# A minibinder for ribosomal protein bS6

The starting design is a 70-residue minibinder that lays its first helix across the target's β-sheet and runs a short strand along the sheet's edge. The target is small ribosomal subunit protein bS6 from a Deltaproteobacteria bacterium. Nothing here is measured at the bench: the structures and all changes in binding are computed predictions.

Target sequence: MTSYMKYYETLYLIRPDLEVEDYKGVIEKYHKIIEANNGVIINVDEWGKRSLAYNVERFRDGFYVLVRFCGEPDLPDKLLKDFRLDESVLKYIVVKLKDSVDPEELKQGDTSSASEANKKEEVKAKDGSK

Starting design: QELLSKEELHRLLMEKIMDYAKKKGRQILINIDKVIERLSKKAKSPEELQEILENDDEIVDEIIEEVLNE

Here is the predicted structure of the unmutated complex.
Amino acid sequence: MTSYMKYYETLYLIRPDLEVEDYKGVIEKYHKIIEANNGVIINVDEWGKRSLAYNVERFRDGFYVLVRFCGEPDLPDKLLKDFRLDESVLKYIVVKLKDSVDPEELKQGDTSSASEANKKEEVKAKDGSK
Amino acid sequence: QELLSKEELHRLLMEKIMDYAKKKGRQILINIDKVIERLSKKAKSPEELQEILENDDEIVDEIIEEVLNE
């Protein structure tokens, strides 16, 4: 049975003064929250350290992380609650990209960004000519 | 200076929505396609869309509020 899910994207800003281990721990924390609530992570895009247009809580820069994920309608609220309480996260947002997607189709498209055309042709999920 | 790619404009818009939520001290969830639709009605070209996103936080914030209040 195909289970269609909503498709979301979150962007959050990690304070710049964390040790590498703590920085990685923040990212892993939110991966675990998404997956523990039946979410499916599609893509993680670490933008790296960026200068801010204005200071946030005395910081002039920070690490942006963008995560695309699928989930049920209540997953964004759970993320937002945890972001709000997390002193390592300076700013955050969750947006909805689409109302209904098949996570398996998104994984095939996103994971092949460098060779997505070739990977799709090799899979040939629709084509029986092999 | 440079015309941003579609992906770079998307990232900029995400950043602007995040900044709106921080300024308002609110937890929000918004449908980004609706924000893009309204921005596209205000902008007559990709260059104007980029200029609005980069320079006109009042217009961007107003559009975000309109979408949230639908």

Along binder helix 1, M14, I17 and M18 cover a nonpolar patch that includes target L11, I93 and V95. Polar contacts flank them: binder H10 hydrogen-bonds to target E9, and binder R11 and D19 form salt bridges with target D45 and K91, respectively. A loop carrying binder Q27 leads into the strand, I28 to I30, and then to I32 in helix 2. Each mutant is built on the best design so far, called the current lead, and compared with it.

## The binder's helices and strand

Q: What does E15T, in binder helix 1, do to the starting design?

A: It is predicted to improve binding. The glutamate only grazes target L11 and Y64, whereas threonine rests against target W47; binder E54 also gains contact with target Y54. A short, uncharged side chain probably suits these largely nonpolar surroundings better than a carboxylate does. This mutant becomes the current lead.

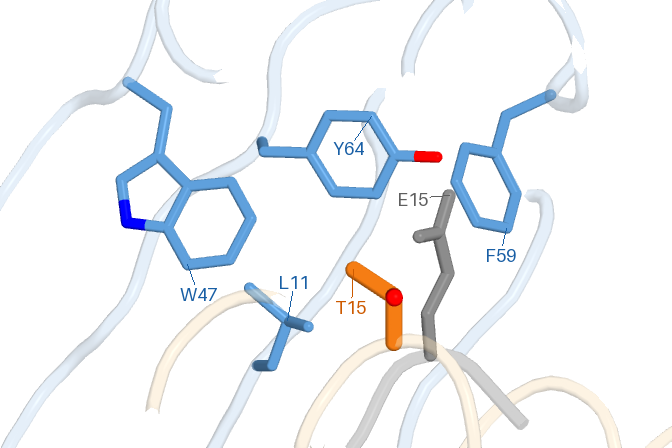
E15T, with the old side chain in gray, the new one in orange, and target L11, W47, F59 and Y64 in blue. Only one of the repeated predictions is pictured each time, with dashes for its possible hydrogen bonds; only those that persist from model to model count as bonds in the text.

Q: How does L29P, in the binder's strand, fare?

A: Predicted affinity is lower. Leucine lies against target Y8, P76, V94 and V95, while proline merely brushes P76 and V94. The binder shifts, its Q27 loses hydrogen bonds to target L80 and Y92, and its I28 leaves target I93. Proline's short reach and constrained backbone may both contribute.

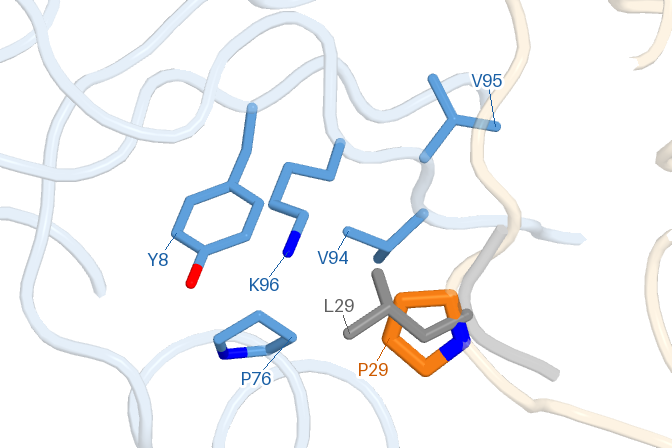
L29P beside target Y8, P76, V94, V95 and K96.

Q: And P46W, in binder helix 3?

A: This mutant is predicted to bind worse. Neither proline nor tryptophan keeps a steady contact with the target, so the contacts do not explain the result.

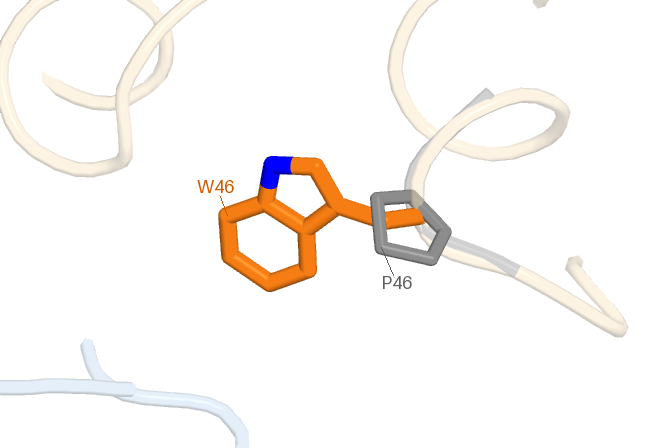
P46W, with the old binder laid onto the new pose and no target residue near enough to draw.

Q: What happens when R11K in helix 1 is combined with I30D in the strand?

A: Predicted binding is greatly reduced, and the binder can no longer be placed reliably. In the current lead, R11 pairs with target D45 and leans on W47, while I30 covers target V95 and shares a backbone hydrogen bond with K96. Lysine keeps the positive charge, but aspartate would bring a charge against a nonpolar surface. That makes I30D the likelier culprit, though the pair cannot establish it.

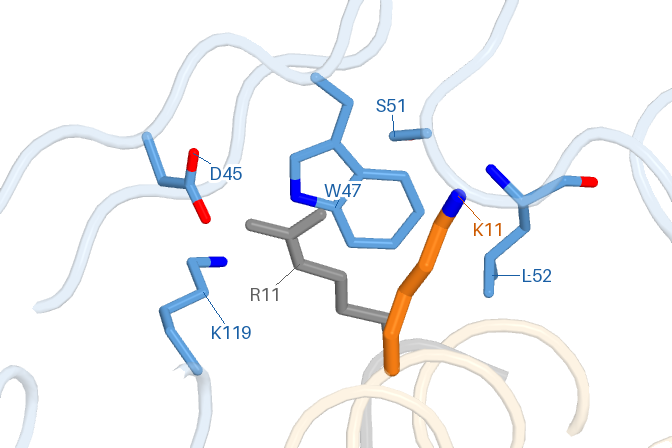
R11K, with the mutant laid onto the earlier pose, near target D45, W47, S51 and L52.

Q: What about D19S in helix 1 together with E54R in helix 3?

A: The pair is predicted to impair binding. The salt bridge from binder D19 to target K91 dwindles to a faint contact with serine, while binder position 54 meets target Y54 with either side chain. Binder Q27 also loses its hydrogen bond to target Y92, and binder I32 parts from target L97. The missing charge pair is a plausible cause, but neither replacement is tested alone.

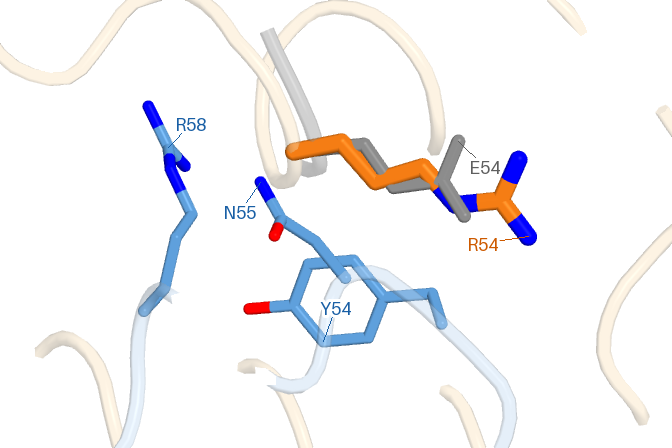
Binder replacement E54R beside target Y54, N55 and R58.

Q: Suppose helix 1 takes R11Y and a binder loop takes K44W. What follows?

A: Predicted affinity is far lower. Tyrosine trades the salt bridge with target D45 for a hydrogen bond and spreads over target L11, W47 and L66; binder position 44 has no lasting contact before or after. The pose moves, separating binder T15, Q27 and L29 from their interactions with target W47, Y92 and P76, respectively. The ring may gain its local packing at the expense of the wider fit, although K44W could share the blame.

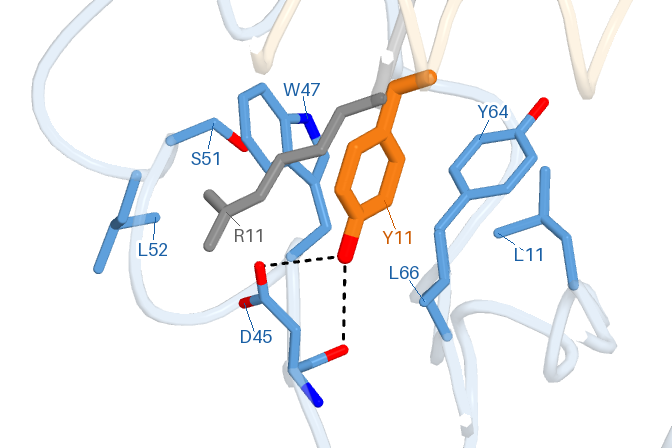
R11Y among target L11, D45, W47, Y64 and L66.

## The loop before the strand, and the target's sheet

Q: How does the design respond to Q27D, in the loop just before the strand?

A: Predicted binding is improved. Glutamine hydrogen-bonds to the backbone of target L80 and simply rests against target R84. Aspartate gives up that hydrogen bond but forms a salt bridge with R84, while still touching L80 and bonding to target Y92. The charge pair seems to outweigh the losses, which include the contact between binder E54 and target Y54. The current lead now carries E15T and Q27D.

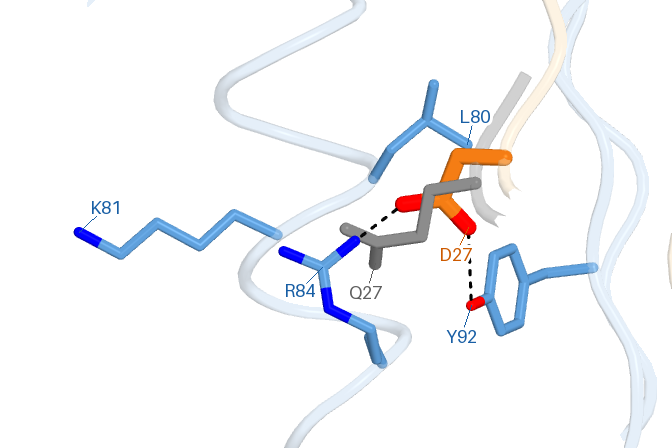
Q27D facing target L80, K81, R84 and Y92.

Q: What comes of making E7N and M14F together in helix 1?

A: The combination is predicted to be strongly deleterious. Binder position 7 loses only glancing contacts with target S113 and S115. Phenylalanine keeps methionine's partners, target E9, L11 and V95, and adds T10, L66 and I93, yet binder M18 loses touch with target Y92. The ring may crowd the helix against the sheet, though this mutant alone cannot separate the replacements.

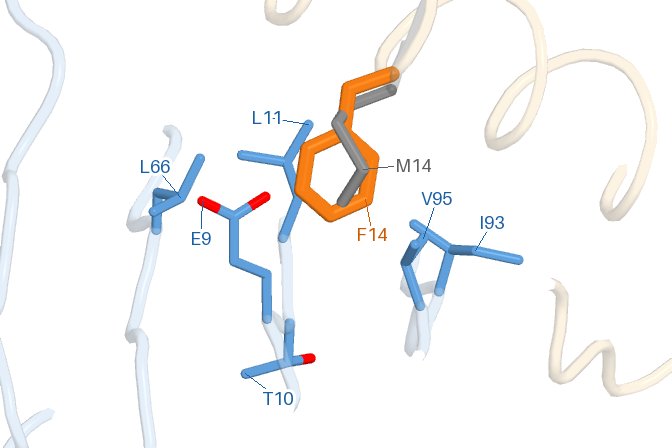
M14F against target E9, T10, L11, L66, I93 and V95.

Q: Back on the strand, what is the effect of L29A?

A: The mutant is predicted to bind much worse. Alanine holds none of leucine's contacts with target P76, V94 and V95. The losses spread: binder K22 leaves target K91, binder I32 leaves target V95, and binder D27 no longer hydrogen-bonds to target Y92. Taken with L29P, this suggests that a sizeable side chain here steadies the whole segment.

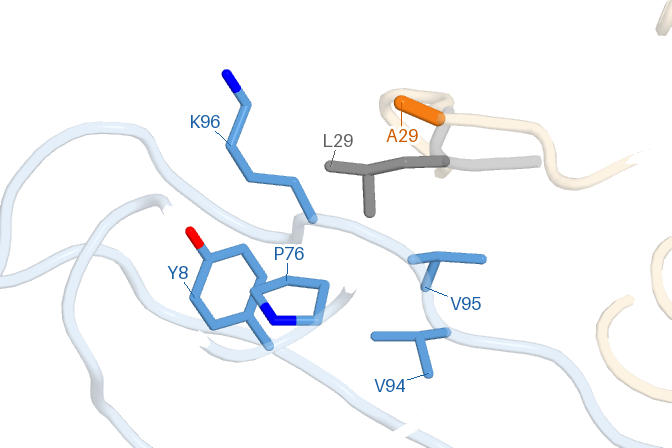
L29A opposite target Y8, P76, V94, V95 and K96.

## Along the three helices

Q: What does K6A do, near the start of helix 1?

A: It is predicted to be about neutral, and the current lead stands. Lysine touches N118 in the target's C-terminal tail, and alanine finds no steady partner, so that contact appears to be worth little.

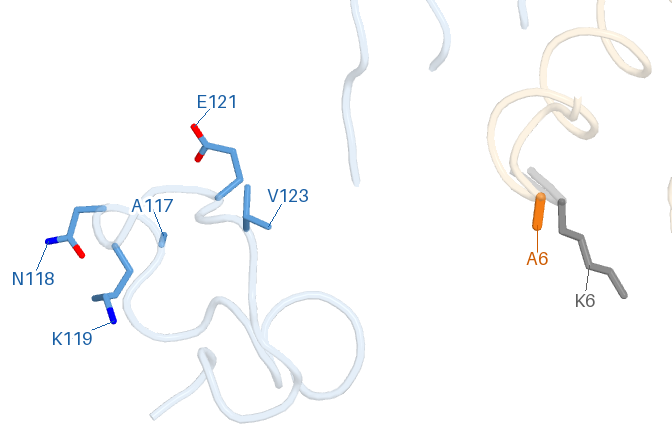
K6A near target A117, N118, K119, E121 and V123.

Q: How about E47Y, in helix 3?

A: Predicted binding is essentially unchanged. The binder settles somewhat differently, but neither side chain engages the target consistently. An aromatic ring presumably offers little without a surface to lie on.

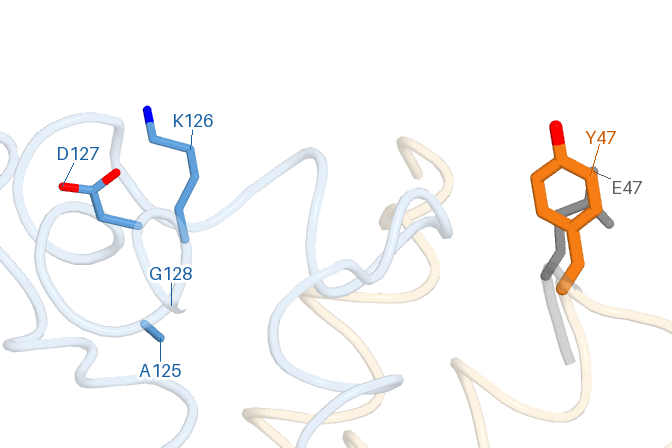
E47Y with target A125, K126, D127 and G128.

Q: Where does K16R, in helix 1, leave the design?

A: Predicted affinity stays about level. Lysine and arginine both put a positive charge near target R58, so any repulsion probably persists.

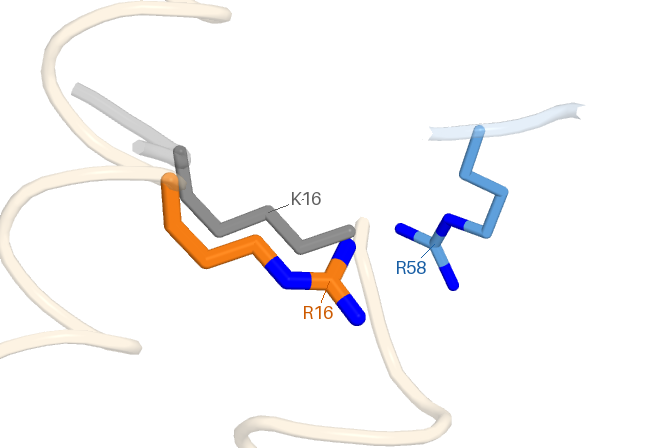
K16R next to target R58.

Q: In helix 2, what follows from I32Q?

A: It is predicted to impair binding severely. Glutamine retains isoleucine's contacts with target V95 and L97 and the backbone hydrogen bond to K96; the visible loss lies elsewhere, between binder K22 and target K91. The contacts therefore explain little. One reasonable inference is that a polar amide pays a price for leaving water that these nonpolar neighbours cannot repay.

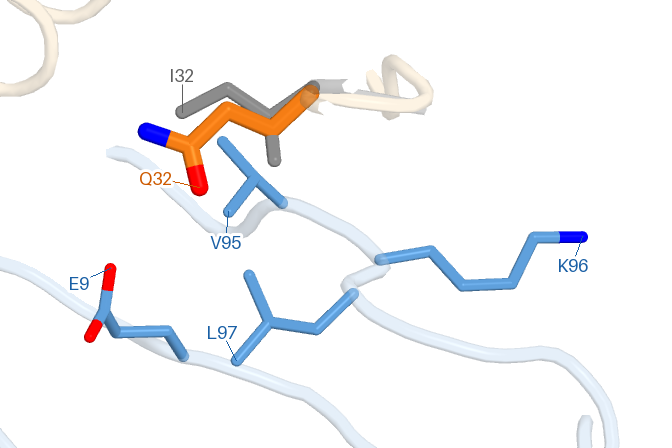
I32Q alongside target E9, V95, K96 and L97.

Q: What does E7N do in helix 1 on its own?

A: The replacement is predicted to be roughly neutral. Glutamate's fleeting contacts with target S113 and S115 disappear, and asparagine makes no stable new ones. As with K6A, the target's tail seems to contribute little.

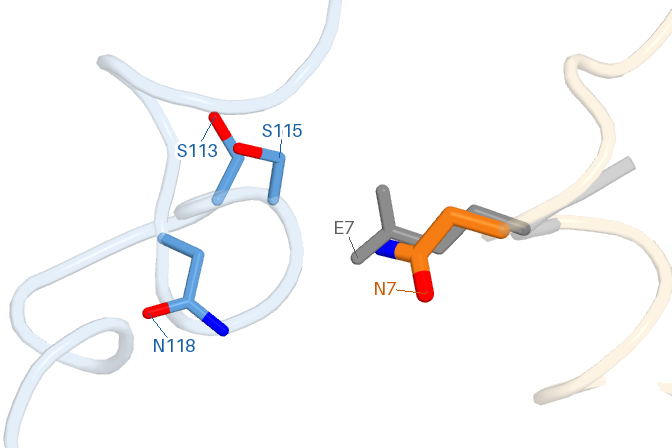
E7N near target S113, S115 and N118.

Q: And L12M, further along the same helix?

A: This mutant is predicted to bind about as well as the current lead, and is not carried forward. Methionine drops leucine's contact with target Y54. Elsewhere, binder D33 gains a salt bridge with target K98 while binder D27 loses its bridge with target R84, changes that may offset one another.

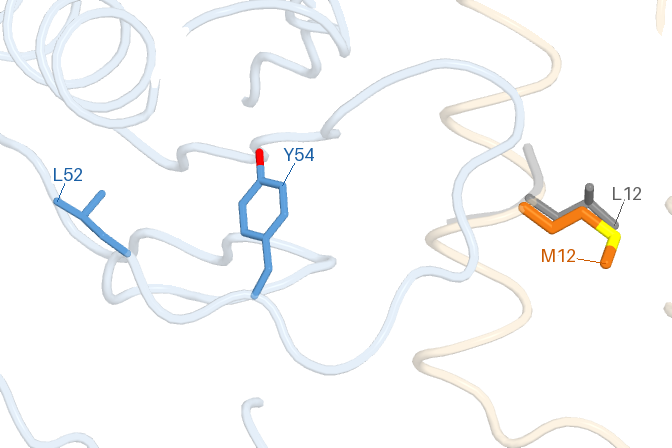
L12M beside target L52 and Y54.

Q: How does M14F, in the middle of helix 1, fare by itself?

A: Predicted binding is sharply reduced. The ring again reaches beyond methionine's partners to target T10, L66 and I93. However, binder H10 no longer rests against target E9, and binder I32 loses both its backbone hydrogen bond to target K96 and its contact with L97. M14F is thus enough to account for the earlier result with E7N. Flexible methionine probably fits a space where a rigid ring disturbs its neighbours: touching more residues need not mean fitting better.

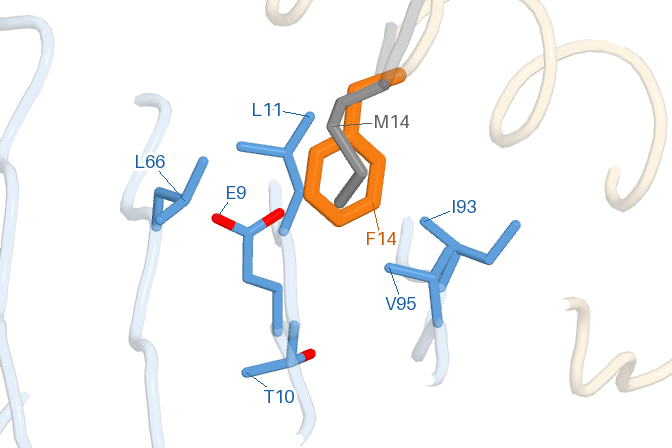
M14F as a single replacement, amid target E9, T10, L11, L66, I93 and V95.

## The sheet edge and its surroundings

Q: What happens with L29F in the strand plus D33N in helix 2?

A: Predicted affinity is higher, and both replacements join the current lead. Phenylalanine keeps leucine's contacts with target P76, V94 and V95 and extends to Y8 and K96. Asparagine hydrogen-bonds to the backbone of target L97, a residue that aspartate only skims. Binder I28 and I30 gain backbone hydrogen bonds with target V94, and binder D27 settles against target Y92. The strand thus pairs more fully with the sheet. A benefit from bulk at position 29 would fit the proline and alanine results, but the credit belongs to the pair.

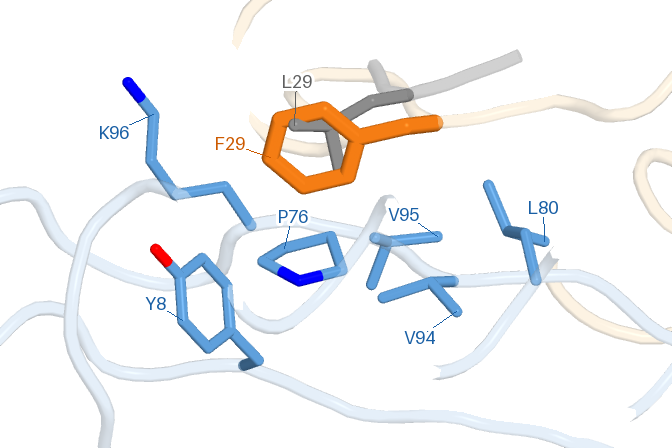
L29F among target Y8, P76, L80, V94, V95 and K96.

Q: What results from H10N in helix 1 plus I30R in the strand?

A: Together they are predicted to be highly deleterious, and no dependable placement of the binder emerges. In the current lead, H10 hydrogen-bonds to target E9, while I30 covers target V95 and pairs with the backbone of V94 and K96. Both mutants that put a charge at position 30 lose a clear pose, which suggests that the site prefers a nonpolar residue. Each carries another replacement, however, so this remains an inference.

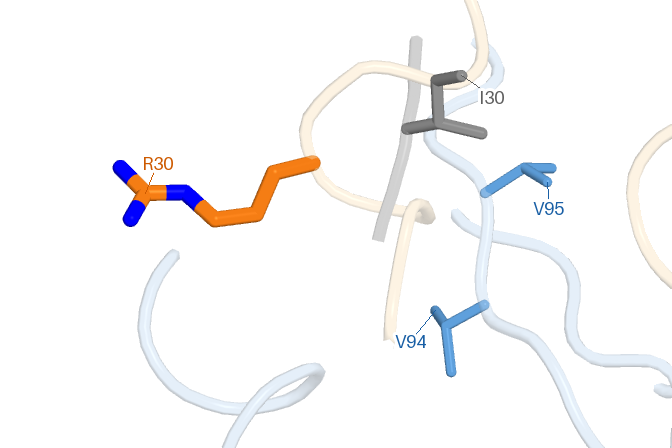
I30R, with the mutant laid onto the earlier pose, beside target V94 and V95.

## The interface as a whole

The best design overall carries E15T, Q27D, L29F and D33N. It is predicted to bind far better than the starting design, and its interface is modelled with confidence.

Final design: QELLSKEELHRLLMTKIMDYAKKKGRDIFININKVIERLSKKAKSPEELQEILENDDEIVDEIIEEVLNE

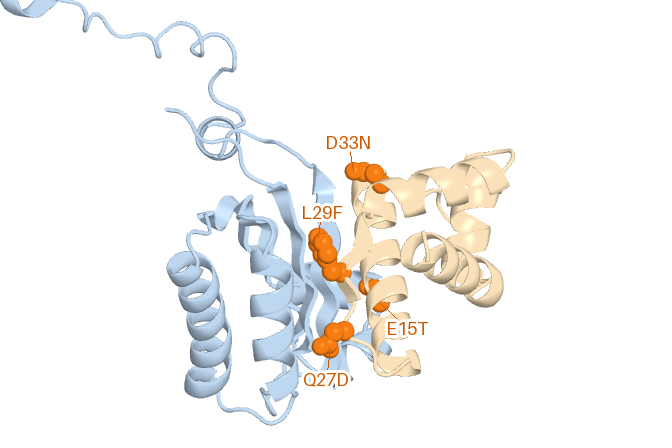
The whole final complex, with the target in pale blue, the binder in pale orange, and side chains that differ from the start as orange spheres.

What, then, does this target want from a binder? The predictions favor a strand that pairs with the backbone of target V94 and K96, supported by nonpolar side chains. That means a large residue at binder position 29 and isoleucine at 30 and 32, with F29 and N33 favored as a pair. Over the face of the sheet, they favor flexible methionine at binder position 14 and small, uncharged threonine at 15. Binder I17 and M18 complete this patch, though neither is varied.

Around that core, the predictions favor complementary charges: binder D27 opposite target R84 and, less certainly, binder R11 opposite target D45 and binder D19 opposite target K91 and R58. They argue against proline or alanine at binder position 29, phenylalanine at 14, glutamine at 32, tryptophan at 46 and probably a charge at 30. The replacements tried at binder positions 6, 7, 12, 16 and 47 leave predicted binding about where it is.